Client: The target is a PemK-like, MazF-like toxin of a type II toxin-antitoxin system from Halobacteria.

Target sequence: MTRGQLPNRIRRGDVVWVEDPFGFDASDGTDDPDDHPYVIISTDAHPFHGTEYLAMLITTTERDEAIGVQDTDWEYGSLSKPSYISPWTVVTVKDSALFGYQGQLEPIVVDTAVEQLPPYVGL

Starting minibinder: HMTEADKRARVKELNGIAFNKMMPVSRNEAYLDALPASEGRERARVRRAIAGLQGEMAAIKREIRAL

In silico complex, binder last:
Amino acid sequence: MTRGQLPNRIRRGDVVWVEDPFGFDASDGTDDPDDHPYVIISTDAHPFHGTEYLAMLITTTERDEAIGVQDTDWEYGSLSKPSYISPWTVVTVKDSALFGYQGQLEPIVVDTAVEQLPPYVGL
Amino acid sequence: HMTEADKRARVKELNGIAFNKMMPVSRNEAYLDALPASEGRERARVRRAIAGLQGEMAAIKREIRAL
Repeated sequence: MTRGQLPNRIRRGDVVWVEDPFGFDASDGTDDPDDHPYVIISTDAHPFHGTEYLAMLITTTERDEAIGVQDTDWEYGSLSKPSYISPWTVVTVKDSALFGYQGQLEPIVVDTAVEQLPPYVGL
Repeated sequence: HMTEADKRARVKELNGIAFNKMMPVSRNEAYLDALPASEGRERARVRRAIAGLQGEMAAIKREIRAL
């Protein structure tokens, strides 16, 4: 995959694929390669917007706490399998590590996921 | 007359068509960002192209909502 498949501007709700979102290689074999997509949850209010973004993990694992993504939840785009946002798995992703693009989720779905985060961090 | 499965398949198809229109929007935005302010005529042409594609995407969204 190449950078040319990504939109010019990464925005909240974009669903992307990320090369090693933790920024280092677990060469001792303790972690599997990450092949999950992520939804961008940060906006241009982020102090390093354009270089870094906050994102939540998307998986195919259904859990009561996860936010299911319906086909109608997309502004455009799709994922081929039933997908769920994991609001407890928040990472910083580097713009330079993005390599794939699936589309953009509607704001209300992203809002629903983000609204679950404050309790997880004590608010 | 559409079943629920037919509606879901049509939504996925329409979202894919909209995705294919967003990619040219993004490329045109990059081009517009690189045009000097002195290129007013070309900037206006690019803005119209973006707006046209966005209008097509909005129409797709209306079609999805009508299913």

Consultant: Every structure and outcome here comes from comparing computed models, not from measurement.

Client: How does N15T alter the way the binder recognises the target?

Consultant: Predicted recognition worsens sharply. N15, on the binder's first helix, hydrogen bonds to the backbone of target D71, rests against Y76 and G77, and forms a backbone-to-backbone hydrogen bond with G77. The threonine variant has no reliable modelled placement, so its contacts are unknown. Plausibly, the shorter, branched side chain cannot reach the backbone that asparagine holds.

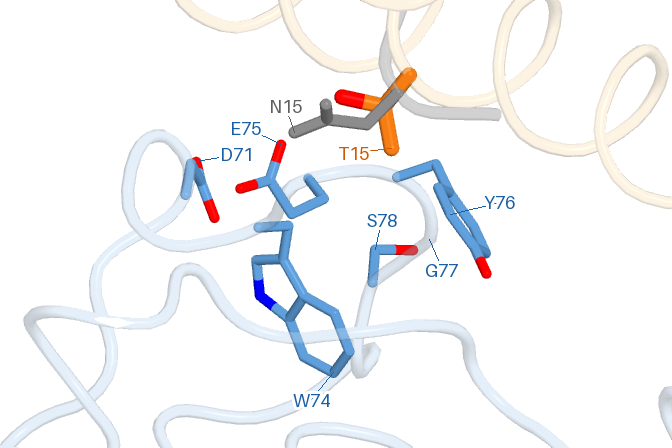
N15T near target D71, Y76 and G77, with the old side chain gray, the new one orange and target residues blue. In every panel, a dashed line is a polar contact in that particular model; the text goes by what most predictions agree on, which may be fewer bonds.

Client: Assuming the E29R variant were built, would it beat the starting design at binding?

Consultant: Probably not; it is predicted to fall short. Binder E29 forms a salt bridge with target R11. Arginine puts a positive charge beside that positive residue, likely turning attraction into repulsion. Binder D33 also loses its hydrogen bond to target N8.

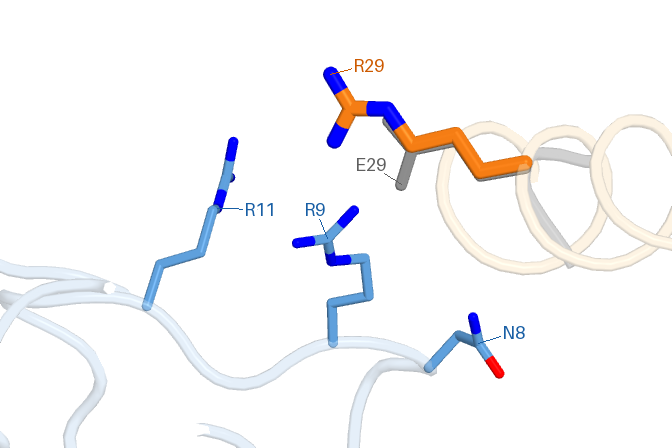
E29R with target N8, R9 and R11.

Client: What does M23T do to the binder's affinity?

Consultant: Nothing meaningful; predicted affinity holds steady. Binder M23 lies against target Q5, while threonine finds no lasting contact. Other contacts shift: binder F19 meets target G4, binder R65 pairs with target E106, and binder E29 replaces A30 against target N8. These changes may offset one another, and the edit is not kept.

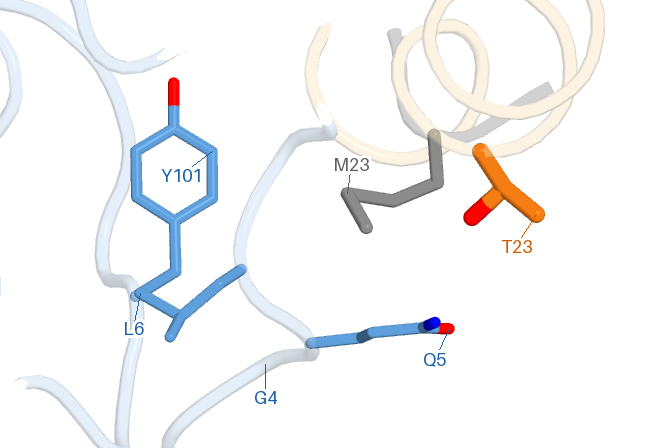
M23T with target G4, Q5, L6 and Y101.

Client: I'm curious whether A18R leaves the target bound more firmly.

Consultant: No, far less firmly, by prediction. The small methyl group of binder A18 sits against target Y76. With arginine, no dependable bound arrangement emerges. My inference is that a long, charged side chain does not fit so close to that ring.

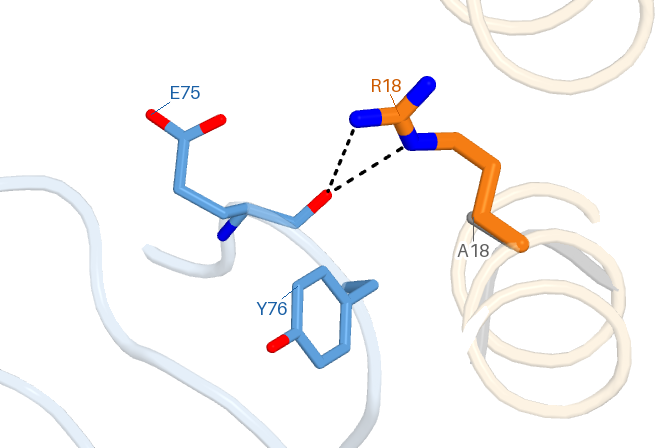
A18R with target E75 and Y76.

Client: How does S26T affect recognition of the target?

Consultant: Modelled recognition worsens. Binder S26 touches target P7 and hydrogen bonds to the backbone of N8. Threonine keeps the proline contact but loses the bond. It still has a hydroxyl, so its extra methyl may stop that group from pointing toward the target loop.

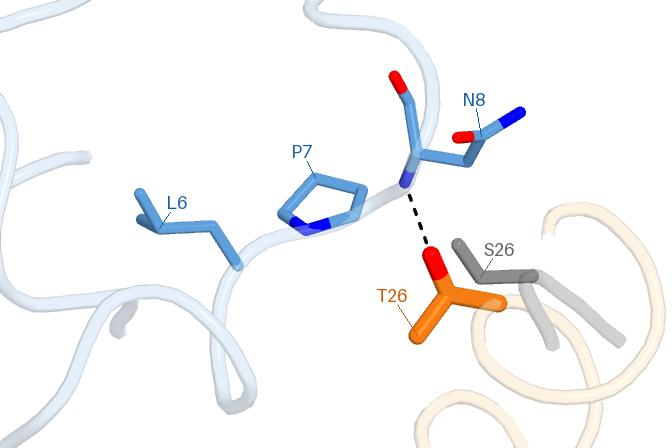
S26T with target L6, P7 and N8.

Client: If the K12R variant were made, would it bind better than the best design so far?

Consultant: Most likely, yes, according to the predictions. Binder K12 lies against target D71 and forms a salt bridge with it. Arginine preserves both interactions and adds a hydrogen bond to the backbone of target L79. Its broad guanidinium group apparently serves the acid and the neighbouring loop together. K12R is carried forward.

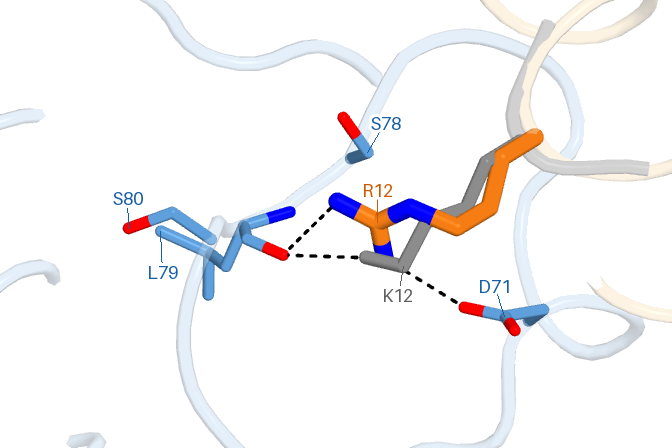
K12R with target D71, S78, L79 and S80.

Client: What happens to affinity with S26M?

Consultant: Predicted affinity drops steeply. Methionine touches target P7 and Y101 but gives up serine's bond to the N8 backbone. The binder also loses the bond from R12 to target L79, along with the packing of N15 against target Y76 and of E29 against target R9. The larger side chain may be nudging the whole helix out of position.

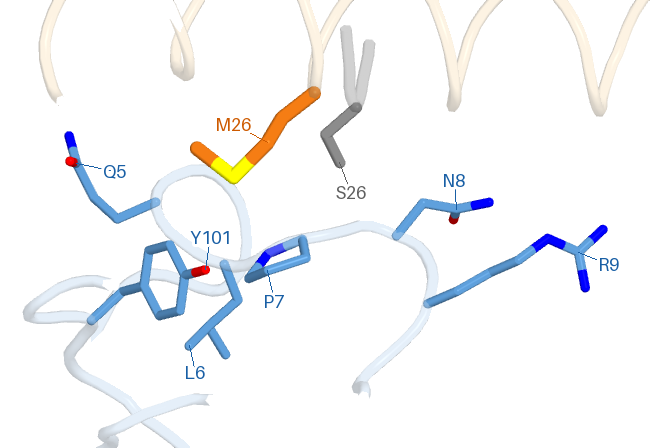
S26M with target P7, N8 and Y101.

Client: Does E29N hold the target more firmly than the best design so far?

Consultant: No, the modelled hold is weaker. In the design carrying K12R, binder E29 rests against target R9 and forms salt bridges with R9 and R11. Neutral asparagine only grazes target N8, and binder K61 stops packing against target E106. This suggests that a polar group alone cannot replace a negative charge beside these arginines.

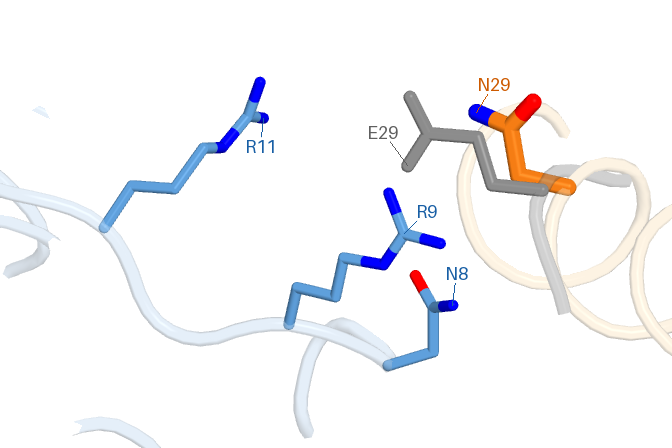
E29N with target N8, R9 and R11.

Client: How does F19H change the way the target is recognised?

Consultant: Recognition is predicted to worsen. Binder F19 spans target Y76 and G77 in a loop and Y101, Q102 and G103 in a strand. Histidine retains only the tyrosines. Its smaller, more polar ring seems to cover this surface less well.

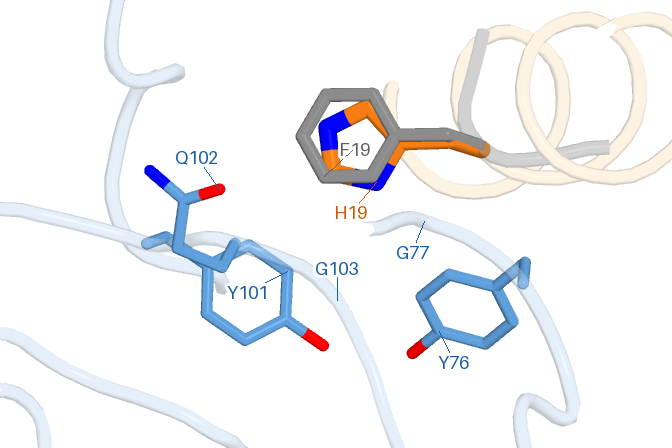
F19H with target Y76, G77, Y101, Q102 and G103.

Client: Would an E29H variant outdo the best design so far at binding?

Consultant: Probably not; it is expected to fall short. Histidine makes no stable contact with the target, so glutamate's salt bridges to target R9 and R11 disappear without replacement. As with asparagine, the missing negative charge is the likely cause.

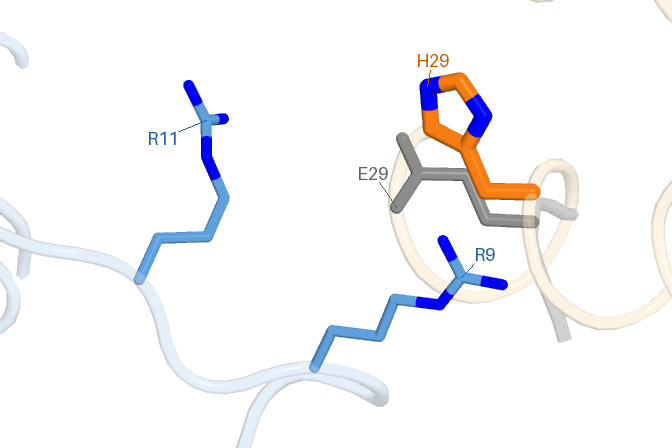
E29H with target R9 and R11.

Client: What does V11A do to affinity for the target?

Consultant: It lowers the computed affinity. Binder V11 nestles against D71 and T72 in a helical stretch of the target, whereas alanine scarcely reaches them. Valine's branched, nonpolar side chain probably fills space that a lone methyl leaves open.

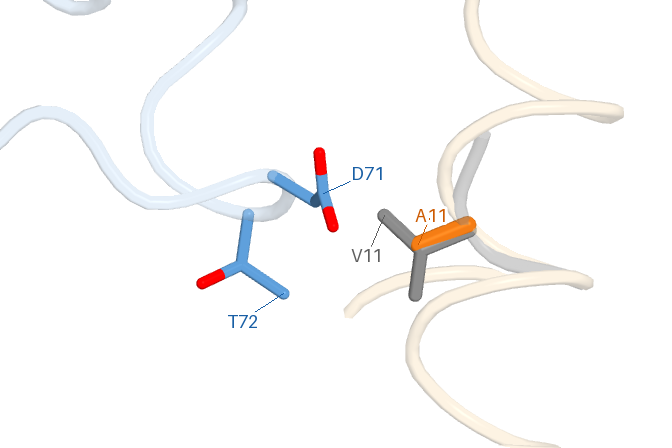
V11A with target D71 and T72.

Client: I wonder whether E29D gives a firmer hold than the best design so far.

Consultant: Yes, the predicted hold is firmer. Aspartate keeps the salt bridge to target R9 and gains a hydrogen bond to N8. It gives up glutamate's bridge to target R11 and its packing against R9, while binder S26 loses contact with target P7. The shorter acid may place its charge more favorably against this loop, enough to outweigh those losses. E29D is kept alongside K12R.

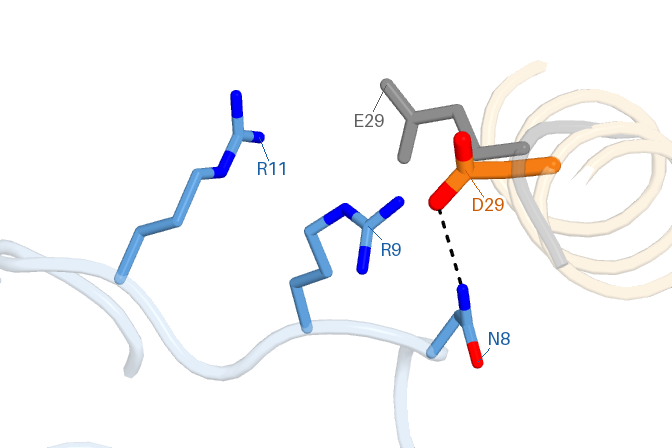
E29D with target N8, R9 and R11.

Client: How does A18S alter recognition?

Consultant: Predicted recognition is essentially unchanged. Alanine's packing against target Y76 gives way to serine's light touch on E75 and Y76. Set beside the arginine result, this suggests that small size matters more here than strictly nonpolar character. The binder keeps A18.

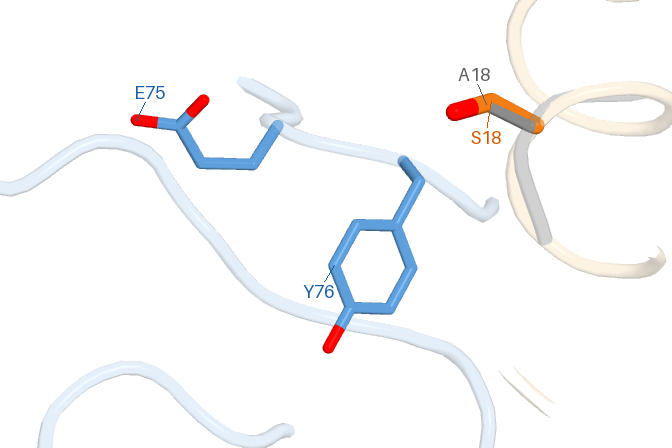
A18S with target E75 and Y76.

Client: Supposing the D6E variant were built, would it bind better than the best design so far?

Consultant: Probably not; they come out even in the predictions. Neither acid at binder position 6 has a persistent contact with the target, so lengthening the side chain at the same charge presumably changes little. D6 stays.

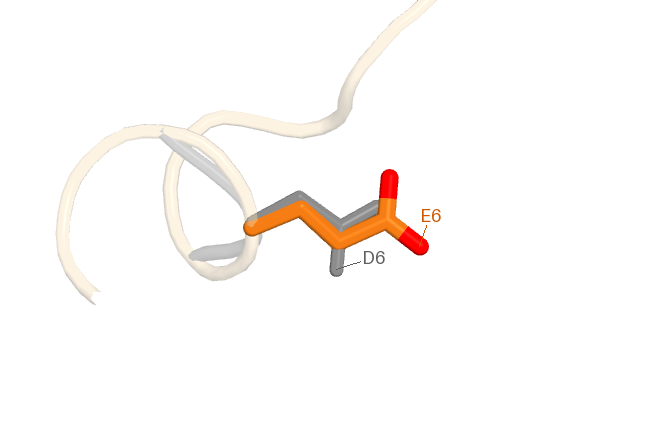
D6E on the binder, with no target residue near enough to be drawn.

Client: What effect does F19Q have on affinity?

Consultant: It lowers predicted affinity greatly. Glutamine stays against target Y76 and G77 but loses phenylalanine's contacts with the strand from Y101 to G103. Binder S26 regains its contact with target P7, which does not make up the difference. Together with histidine, this points to a need for a large, nonpolar ring linking loop and strand.

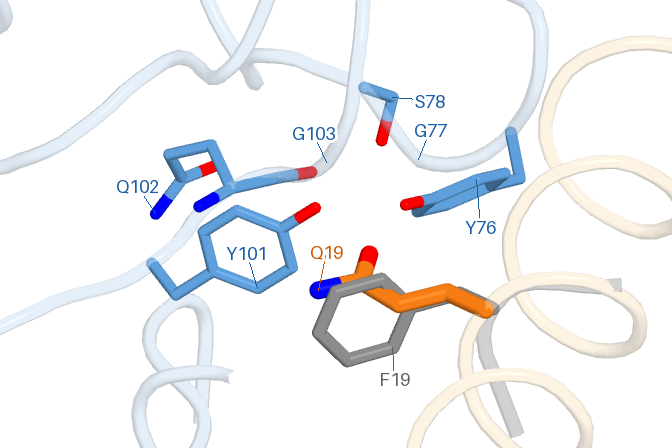
F19Q with target Y76, G77, Y101, Q102 and G103.

Client: Is the target bound more firmly with M22F than with the best design so far?

Consultant: Yes, more firmly, as modelled. Binder M22 contacts only target Y76. Phenylalanine keeps that contact and extends to P7, R11 and Y101, while binder M23 also settles against target Y101. A rigid aromatic face is well suited to tyrosine and proline rings and probably fills this patch more completely. M22F joins K12R and E29D.

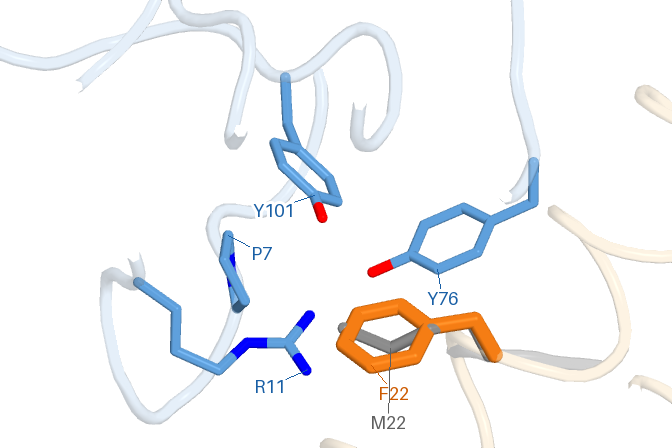
M22F with target P7, R11, Y76 and Y101.

Client: What does N15S mean for recognition of the target?

Consultant: Computed recognition becomes much worse. Serine preserves the backbone-to-backbone hydrogen bond with target G77, which needs no particular side chain. It loses asparagine's bond to the D71 backbone and its packing against Y76 and G77. Like threonine, it appears too short to take over the amide's role.

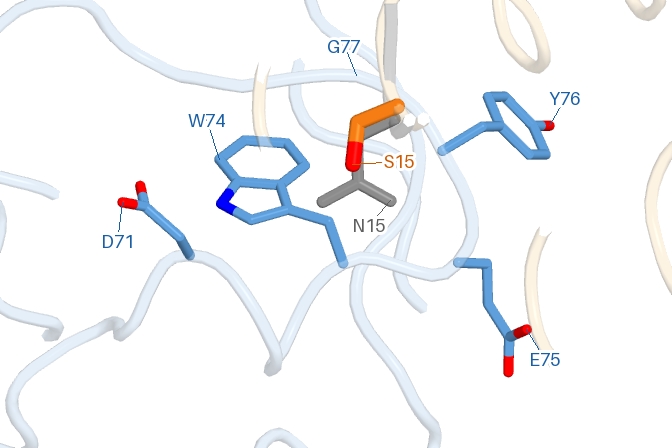
N15S with target D71, Y76 and G77.

Client: Would the R8Q variant, once built, beat the best design so far at binding?

Consultant: Probably not; they are predicted to be level. Binder R8 only brushes target D71, and glutamine does the same. Such a marginal contact seems to gain little from a positive charge, so R8 remains.

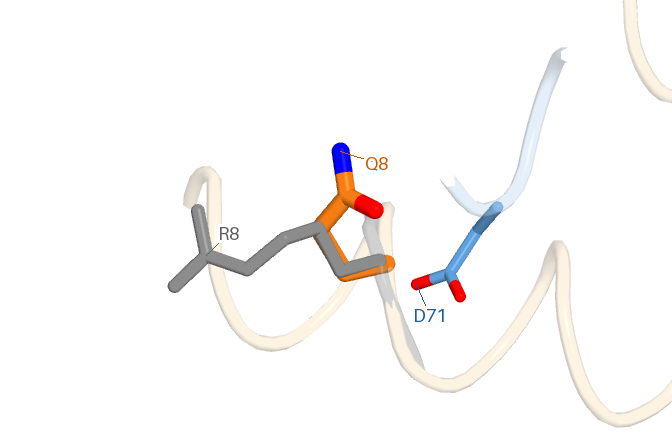
R8Q with target D71.

Client: Which design comes out best overall?

Consultant: The one carrying K12R/M22F/E29D. It is predicted to bind far better than the starting design, and its interface is modelled with confidence.

Final sequence: HMTEADKRARVRELNGIAFNKFMPVSRNDAYLDALPASEGRERARVRRAIAGLQGEMAAIKREIRAL

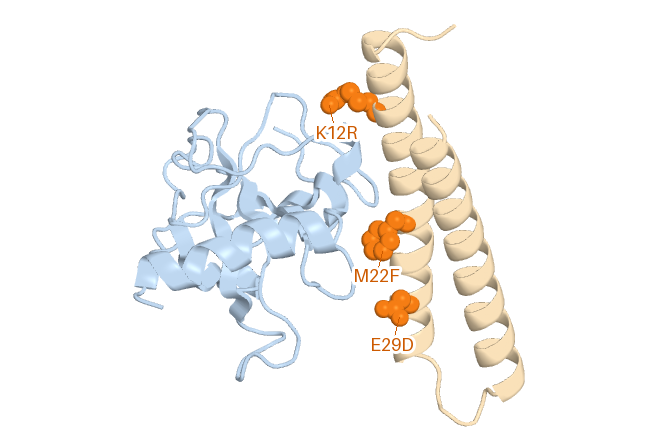
The whole final complex, with the target pale blue, the binder pale orange and the K12R/M22F/E29D side chains as orange spheres.

Client: What does this target want from a binder?

Consultant: The predictions favor a helix with an aromatic middle and precisely fitted polar groups on either side. Around target D71, they favor valine at binder position 11 for packing, arginine at 12 to reach both the acid and the L79 backbone, and asparagine at 15 to bond with the D71 backbone.

In the middle, they favor phenylalanines at binder positions 19 and 22 over target Y76 and Y101, with a small residue, alanine or serine, at 18. Along the target loop from P7 to R11, they favor serine at binder position 26 for its backbone hydrogen bond and an acid at 29, preferably aspartate.

Binder D33 also engages target N8 and R9, and the second helix brings M57 to target Y76 and K61 to target W74 and E106, but no variant tests those positions. The edits at binder positions 6, 8 and 23 make little difference.

The predictions argue against shortening binder residue 11 or 15, putting a long, charged residue at 18, replacing the ring at 19 with something polar, enlarging 26, or removing or reversing the charge at 29.